# Fitting a minibinder to the helices of FliJ

FliJ is a helical protein of the bacterial flagellar export machinery, and this version comes from Alphaproteobacteria. The site spans two helical stretches, where alanine, leucine and isoleucine side chains lie among charged ones.

Target sequence: MESEIEVVTQYDQLVRLKEFELDERRRDAGEILSEVNRLNEQKRRLEEDLKEEQKLASGSVDALRDYGMYASRIIQKRETLEIAIADIEKAYTAANRLVSAAYQEVRKAEIVRDEAAEKEKQKLLRREQLEMDEIAQNIYRRNKKNS

Starting 92-residue minibinder: MKSPKELLEDLANAETLEDLIEAYEEVAEALPDLDLSEENIELYIWAFLYFVRGSLYFIDEDPDAIDAIRRLRKSGSSAFEWGADYNERAAA

In silico complex, binder last:
């Protein structure tokens, strides 16, 4: 009985360990997604800044010259952000694969736990049946002897 | 040879462009020899994140760093291809 209770408790502990690992993987994936969102926002701001500076530059030859140098720098930054976003999206895909793998480990542990719990339930039901059979036999024997 | 955790710490804690480049080169040399265990996949995931964060920071500090980082990214293509192989197989 104590060893069987310890085995069932260990299955519960394994499920909780796997759930903790799944939560860690989800947290990691969420952090990576937040970085993608942050970089996309930076990209949008660069595009808005470039557009606004282009409007301001249309007023003179000197403004156009200064805009050309500025625009070259911003276009290089935007291209670098596009590459960075693509790279981090690959990391996000890999992080989500690890989330899926951790979820499958939780499911495996839950199945094993549930099978152990059902096995223990059946042992208890069988023990109860044997106890009831023994009680009935004792009543029958007592009634024969006393009669 | 440094552990995956030590390699990631060097990337995350790089204080100069030169430190970032050296840390990334150590990851790029180590990755092709590693199996596709979850620990090594984590190295790939966080190496991309830390390298991208650091490279964007140093590009903001010095626009001439853009060309150095682009060359580093191309020269370390085997590390990026290692992670791409994992993603392709997992997507199938």
């Amino acid at each position: 009985m104590e060893s069987e209770i310890e085995v069932v408790t260990q299955y519960d502990q394994l499920v909780r360990l796997k759930e903790f690992e799944l939560d860690e993987r989800r947290r990691d994936a969420g952090e990576i997604l937040s970085e993608v969102n942050r970089l996309n926002e930076q990209k949008r701001r660069l595009e808005e800044d470039l557009k606004e500076e282009q409007k301001l530059a249309s007023g003179s030859v000197d403004a156009l010259r200064d805009y050309g140098m500025y625009a070259s720098r911003i276009i290089q930054k935007r291209e670098t952000l596009e590459i960075a976003i693509a790279d981090i999206e690959k990391a996000y895909t890999a992080a989500n694969r690890l989330v899926s793998a951790a979820y499958q480990e939780v499911r495996k542990a839950e199945i094993v736990r549930d099978e152990a719990a059902e096995k223990e339930k059946q042992k208890l039901l069988r023990r109860e049946q044997l106890e009831m059979d023994e009680i009935a036999q004792n009543i029958y024997r007592r009634n024969k002897k006393n009669s | 040879m440094k552990s995956p955790k030590e390699l990631l710490e060097d990337l995350a804690n790089a204080e100069t462009l030169e430190d970032l480049i050296e840390a990334y080169e150590e990851v790029a040399e180590a990755l092709p020899d590693l199996d596709l265990s979850e620990e090594n996949i984590e190295l790939y995931i966080w190496a991309f994140l830390y390298f991208v964060r650091g490279s964007l920071y140093f590009i903001d500090e010095d626009p001439d760093a853009i060309d150095a980082i682009r060359r580093l990214r191309k020269s370390g293509s085997s590390a990026f291809e290692w992670g791409a192989d994992y993603n392709e197989r997992a997507a199938a």

The binder lays its helix 3 along the site, flanked by helices 4 and 5. Every structure here is modelled, and every effect on binding comes from a computed interface score, not an experiment. Each mutant is built from, and compared with, the best design so far, called the parent.

## Helix 3 and its flanking helices

The swap Y44L is predicted to destabilize the complex severely. In the parent, binder Tyr44 rests against target Ala94, but the mutant cannot be placed reliably. Leucine may lack the reach and flat surface to cover so small a partner.

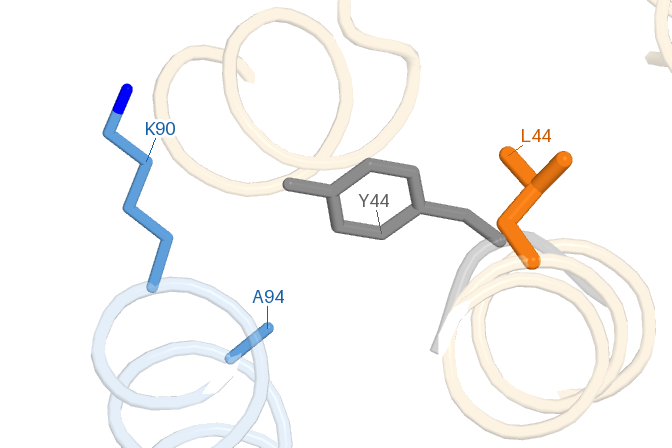
Y44L near target Lys90 and Ala94, with the old side chain gray, the new one orange and target residues blue. Only one of the repeated predictions is pictured each time, with dashes for its possible hydrogen bonds; only those that persist from model to model count as bonds in the text.

I59K is far inferior by the score, and its binding mode is uncertain. Binder Ile59 normally touches target Thr80. Lysine replaces that compact nonpolar contact with a flexible positive side chain, possibly unwelcome near target Lys77.

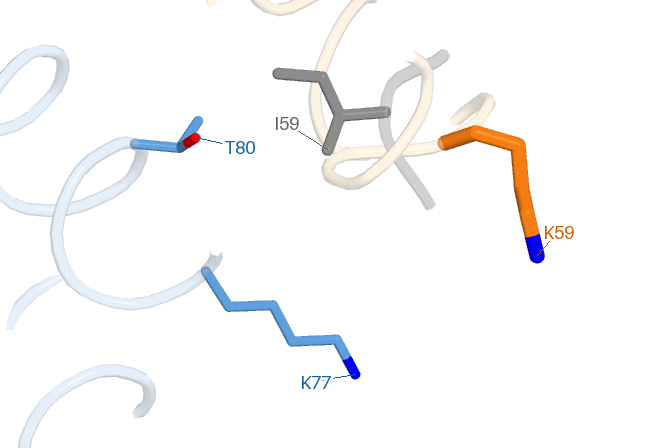
I59K beside target Lys77 and Thr80.

Together, R73E and N87A are predicted to destabilize the complex greatly, leaving no dependable model. Binder Arg73 forms a salt bridge with target Asp87, which glutamate would repel. Binder Asn87 hydrogen-bonds to the target backbone at Lys90 and Ala94, which alanine's side chain cannot do. Either swap could be responsible.

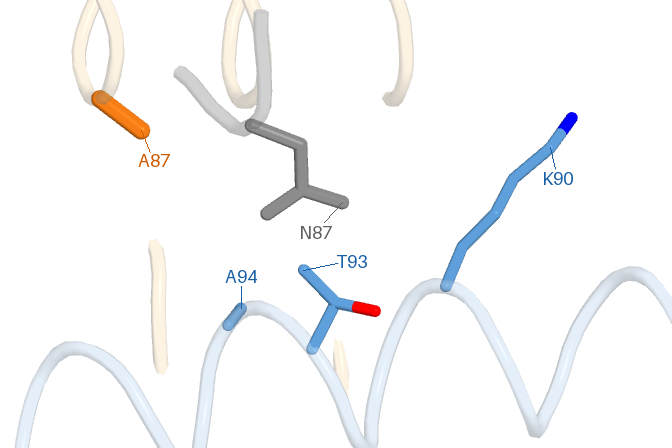
N87A, overlaid on the parent's pose, with target Lys90, Thr93 and Ala94.

The F80Q mutant is much inferior by the score and has no convincing placement. Binder Phe80 makes no lasting target contact in the parent, so contacts do not explain this. Its ring may support the binder's own fold.

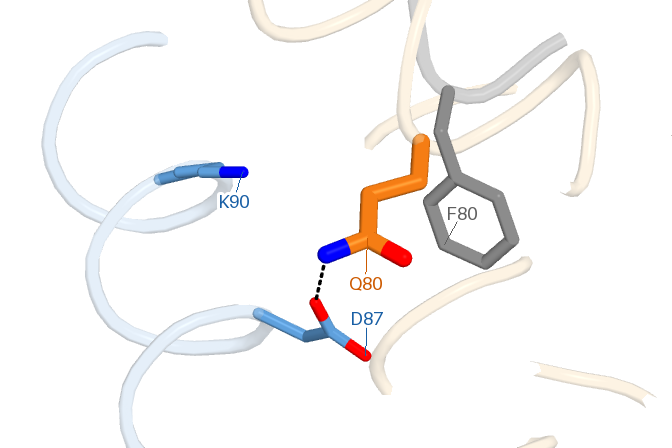
F80Q near target Asp87 and Lys90.

## The nonpolar strip and its charged borders

A large predicted destabilization follows I45A with R73S, and the arrangement becomes uncertain. Binder Ile45 spans target Ile32, Ala94 and Ala95, a patch alanine is probably too short to fill. Serine also cannot reproduce the salt bridge from binder Arg73, so the cause may be shared.

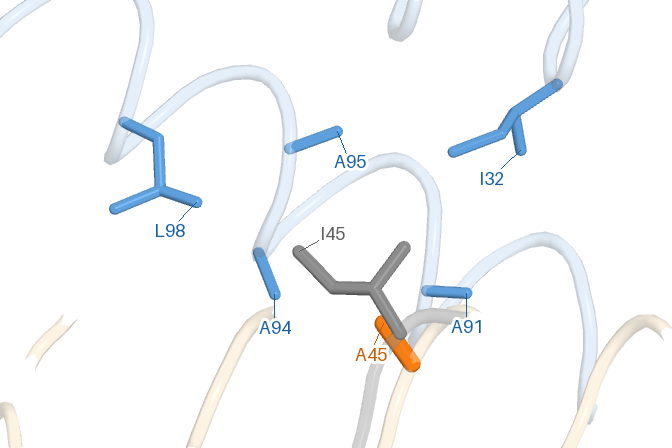
I45A, superposed on the parent's pose, among target Ile32, Ala91, Ala94, Ala95 and Leu98.

E38Y plus Y86W is far inferior by the score, with no trustworthy structure. Binder Glu38 pairs with target Arg25 and touches Leu98, while binder Tyr86 lies on target Ala94 and Arg97. The swaps remove a complementary charge and add bulk at both positions, and either could matter.

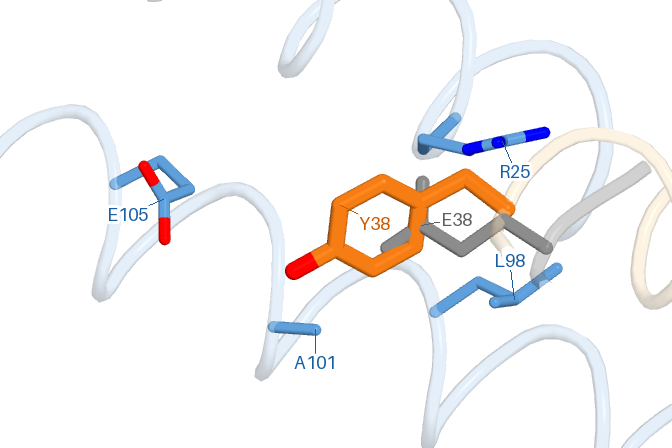
E38Y, set onto the parent's pose, with target Arg25, Leu98, Ala101 and Glu105.

A90Y is predicted to destabilize the complex. Like the original alanine, binder Tyr90 contacts target Arg97, and it adds a hydrogen bond involving backbone. The contacts leave the decline unexplained, a reminder that an extra bond need not improve a design.

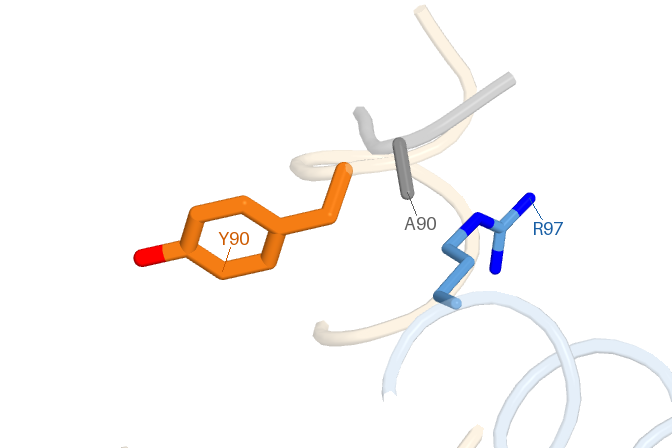
A90Y against target Arg97.

Combining L49G with R70Q gives a mutant much inferior by the score, with an unresolved pose. Binder Leu49 sits against target Glu35 and Ile88, and binder Arg70 pairs with target Glu79. Glycine removes the packing surface and tends to loosen helices, while glutamine removes the charge.

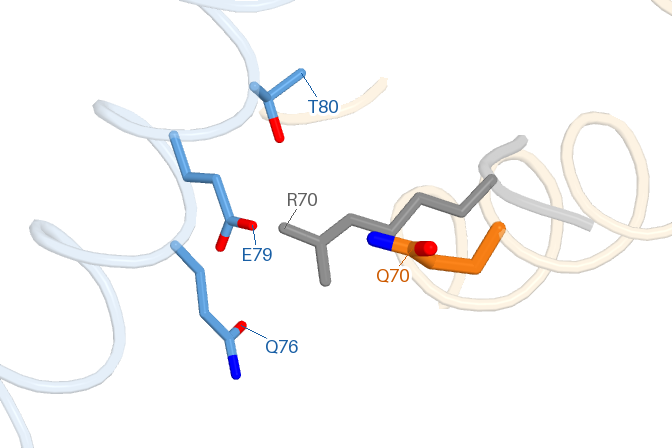
R70Q, placed on the parent's pose, near target Gln76, Glu79 and Thr80.

## The face around target Ile32 and Ile88

V52A is predicted to stabilize the complex greatly, and this mutant becomes the parent. Binder Val52 touches target Ala84 and Ile88, whereas alanine keeps only Ile88. Elsewhere, binder Trp46 gains target Ile32, binder Ile66 reaches target Gln76, and binder Glu42 no longer sits close to the like charge of target Asp28. The smaller, helix-friendly residue plausibly lets the whole face settle better.

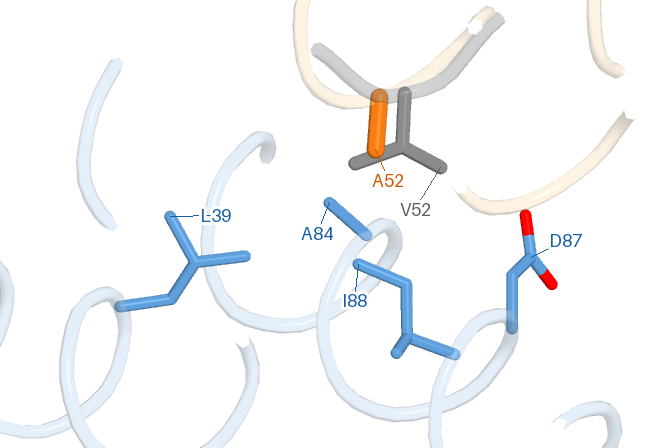
V52A among target Leu39, Ala84, Asp87 and Ile88.

W46N with L56Y is far inferior by the score and cannot be positioned with confidence. Binder Trp46 covers target Asp28, Glu31 and Ile32, and binder Leu56 meets target Leu39 and Leu81. Asparagine may offer too little surface, or tyrosine may crowd the leucines.

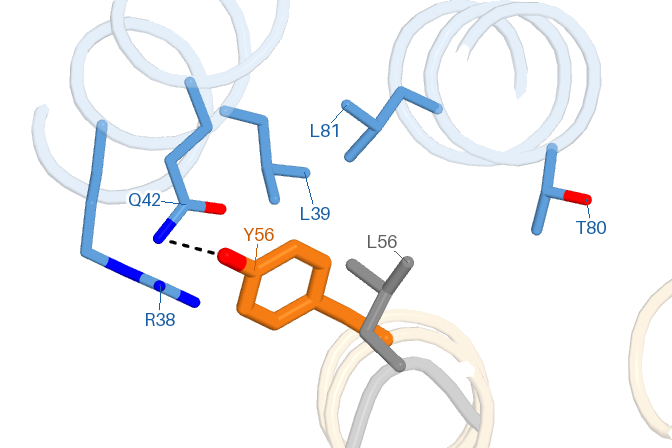
L56Y with target Arg38, Leu39, Gln42, Thr80 and Leu81.

The pair I45V and R73M is predicted to destabilize the complex. Binder Val45 retains target Ile32, Ala94 and Ala95 but loses Ala91. Binder Met73 keeps target Ile83 and adds Thr80, yet gives up the salt bridge to Asp87. Binder Glu42 also returns toward target Asp28. New packing elsewhere apparently cannot offset these costs.

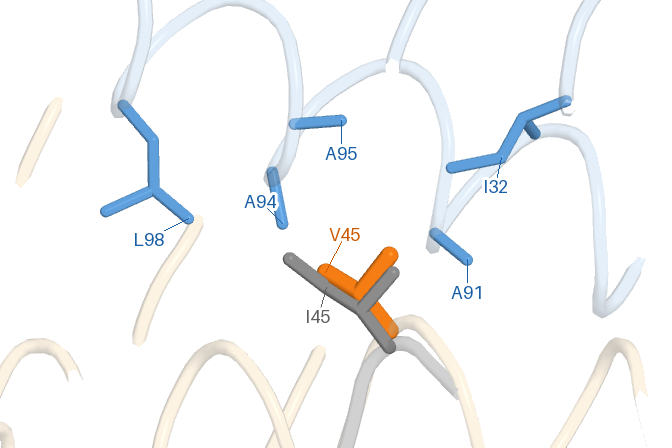
I45V facing target Ile32, Ala91, Ala94, Ala95 and Leu98.

Next, E38G with R53Y proves inferior by the score. Glycine abandons the salt bridge to target Arg25 and only grazes Leu98. Binder Tyr53 hydrogen-bonds to target Glu35 and touches Ile88, replacing arginine's salt bridges to Glu31 and Glu35. The binder shifts and trades other contacts, suggesting that these charge pairs help hold its alignment.

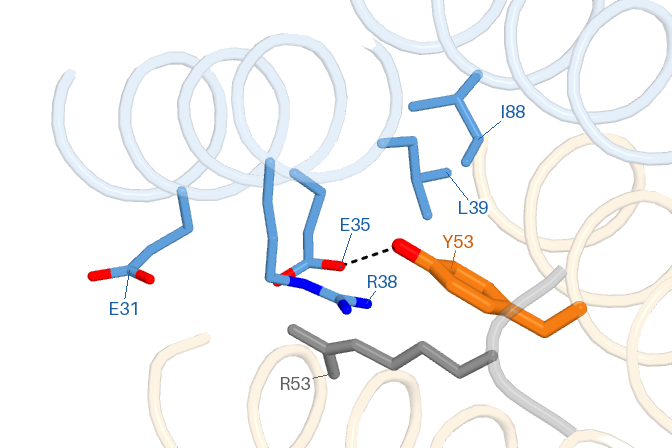
R53Y near target Glu31, Glu35, Arg38, Leu39 and Ile88.

## The target helix from Gln76 to Arg97

Y44Q and F48N together are predicted to destabilize the complex sharply. Binder Gln44 scarcely reaches target Ala94, and binder Asn48 loses phenylalanine's hold on target Asp87 and Ala91. Binder Tyr86 and Asn87 shed packing too, so the two rings may help seat helix 5.

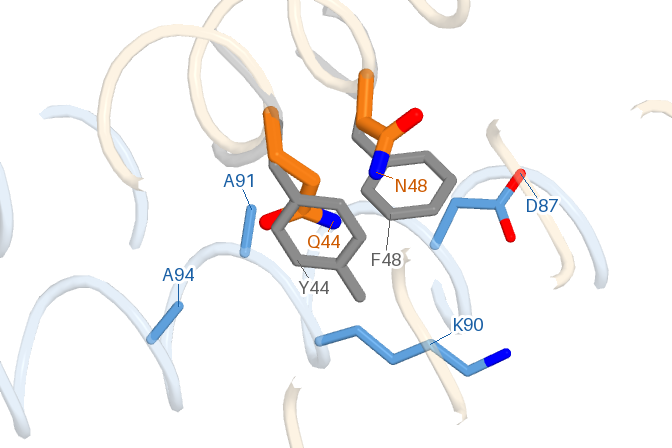
F48N and Y44Q beside target Asp87, Lys90, Ala91 and Ala94.

Y44Q paired with I66A is far inferior by the score, and no reliable complex emerges. The swaps remove the binder's ring on target Ala94 and shorten its side chain on target Gln76. Their effects cannot be separated, though the first fits the result of Y44L.

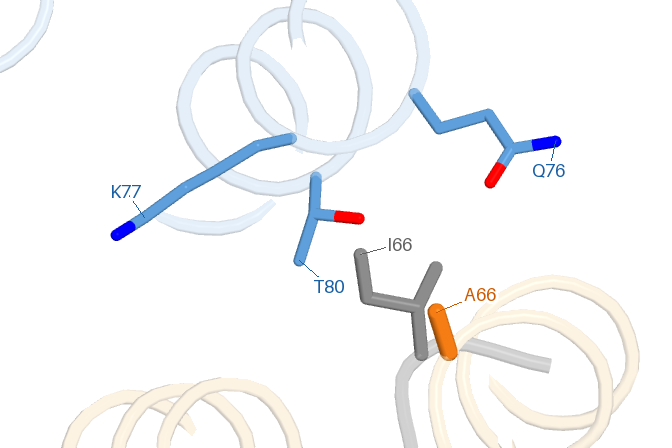
I66A near target Gln76, Lys77 and Thr80.

For R70Y with N87S, the predicted destabilization is large. Binder Tyr70 finds no stable partner in place of the salt bridge to target Glu79. Binder Ser87 touches target Arg97 but lacks asparagine's hydrogen bonds to the target backbone. Two polar anchors disappear at once.

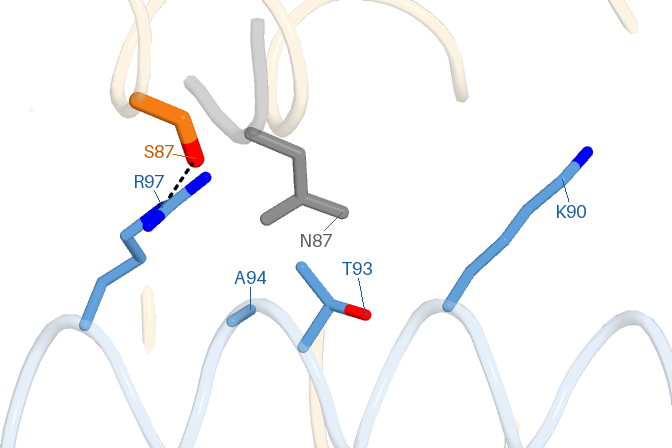
N87S with target Lys90, Thr93, Ala94 and Arg97.

G83I is much inferior by the score. Binder Gly83 has no persistent target contact, while isoleucine meets target Lys90. Despite other new contacts, binder Glu42, Tyr44 and Trp46 lose packing on target Arg25, Ala94 and Ile32, respectively, and Glu42 again nears target Asp28. The added bulk may act as a wedge.

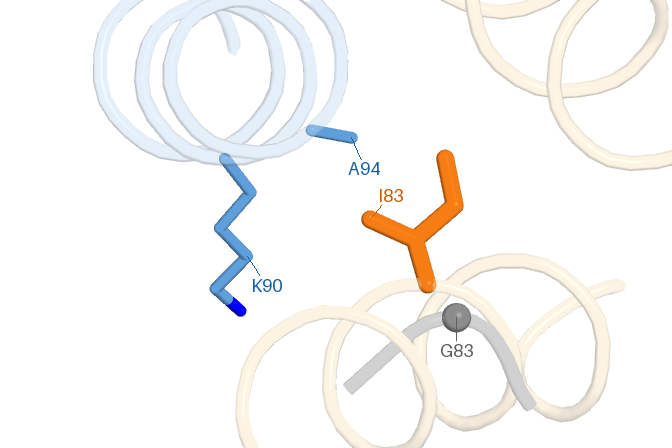
G83I next to target Lys90 and Ala94.

F48L with S55Y is predicted to stabilize the complex, and both swaps are kept. Binder Leu48 preserves the contacts with target Asp87 and Ala91 and adds Lys90. Where binder Ser55 has no steady partner, tyrosine lies across target Thr80, Ile83 and Ala84, hydrogen-bonding to Asp87 and to the backbone of Ile83 and Ala84. That is an attractive explanation, but neither swap is tested alone.

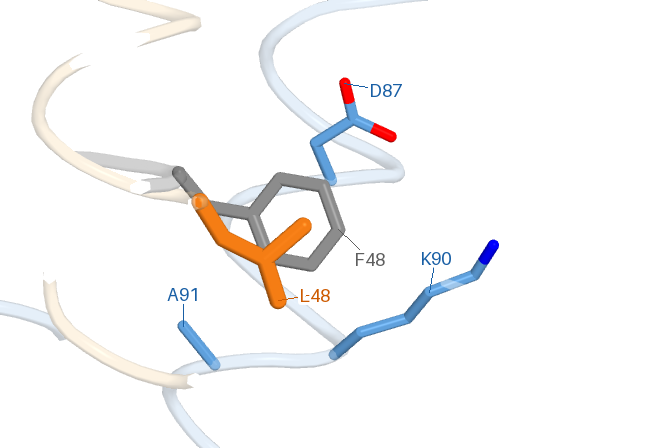
F48L against target Asp87, Lys90 and Ala91.

## The assembled interface

The best design carries V52A, F48L and S55Y. It is far superior to the start by the score, and its interface is modelled with confidence.

Final sequence: MKSPKELLEDLANAETLEDLIEAYEEVAEALPDLDLSEENIELYIWALLYFARGYLYFIDEDPDAIDAIRRLRKSGSSAFEWGADYNERAAA

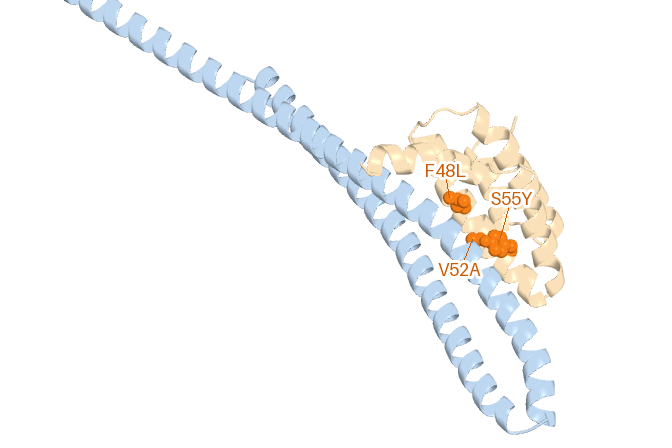
The final complex, with the target pale blue, the binder pale orange and side chains that differ from the start as orange spheres.

For this target, the predictions favor a closely fitted, largely nonpolar face on binder helix 3. It has aromatic Tyr44 over target Ala94, Trp46 and Ile45 toward the patch formed by target Ile32 and Ala95, and aliphatic Leu49, Leu56 and Ile59 farther along. Small Ala52 opposite target Ile88 is the only gain traced to a single swap. Binder Leu48 and Tyr55 are favored as a pair around target Asp87.

At the borders, the predictions favor complementary charges: binder Glu38 with target Arg25, binder Arg53 with target Glu31 and Glu35, binder Arg70 with target Glu79, and binder Arg73 with target Asp87. Binder Asn87 adds hydrogen bonds to the target backbone. The evidence for these polar positions, and for binder positions 45, 46, 49 and 56, comes from double swaps and is less certain.

On the binder, the models argue against bulky replacements for Gly83 or Ala90, lysine at position 59, and loss of the ring at 44 or 80, even though Phe80 has no steady target contact in the final model.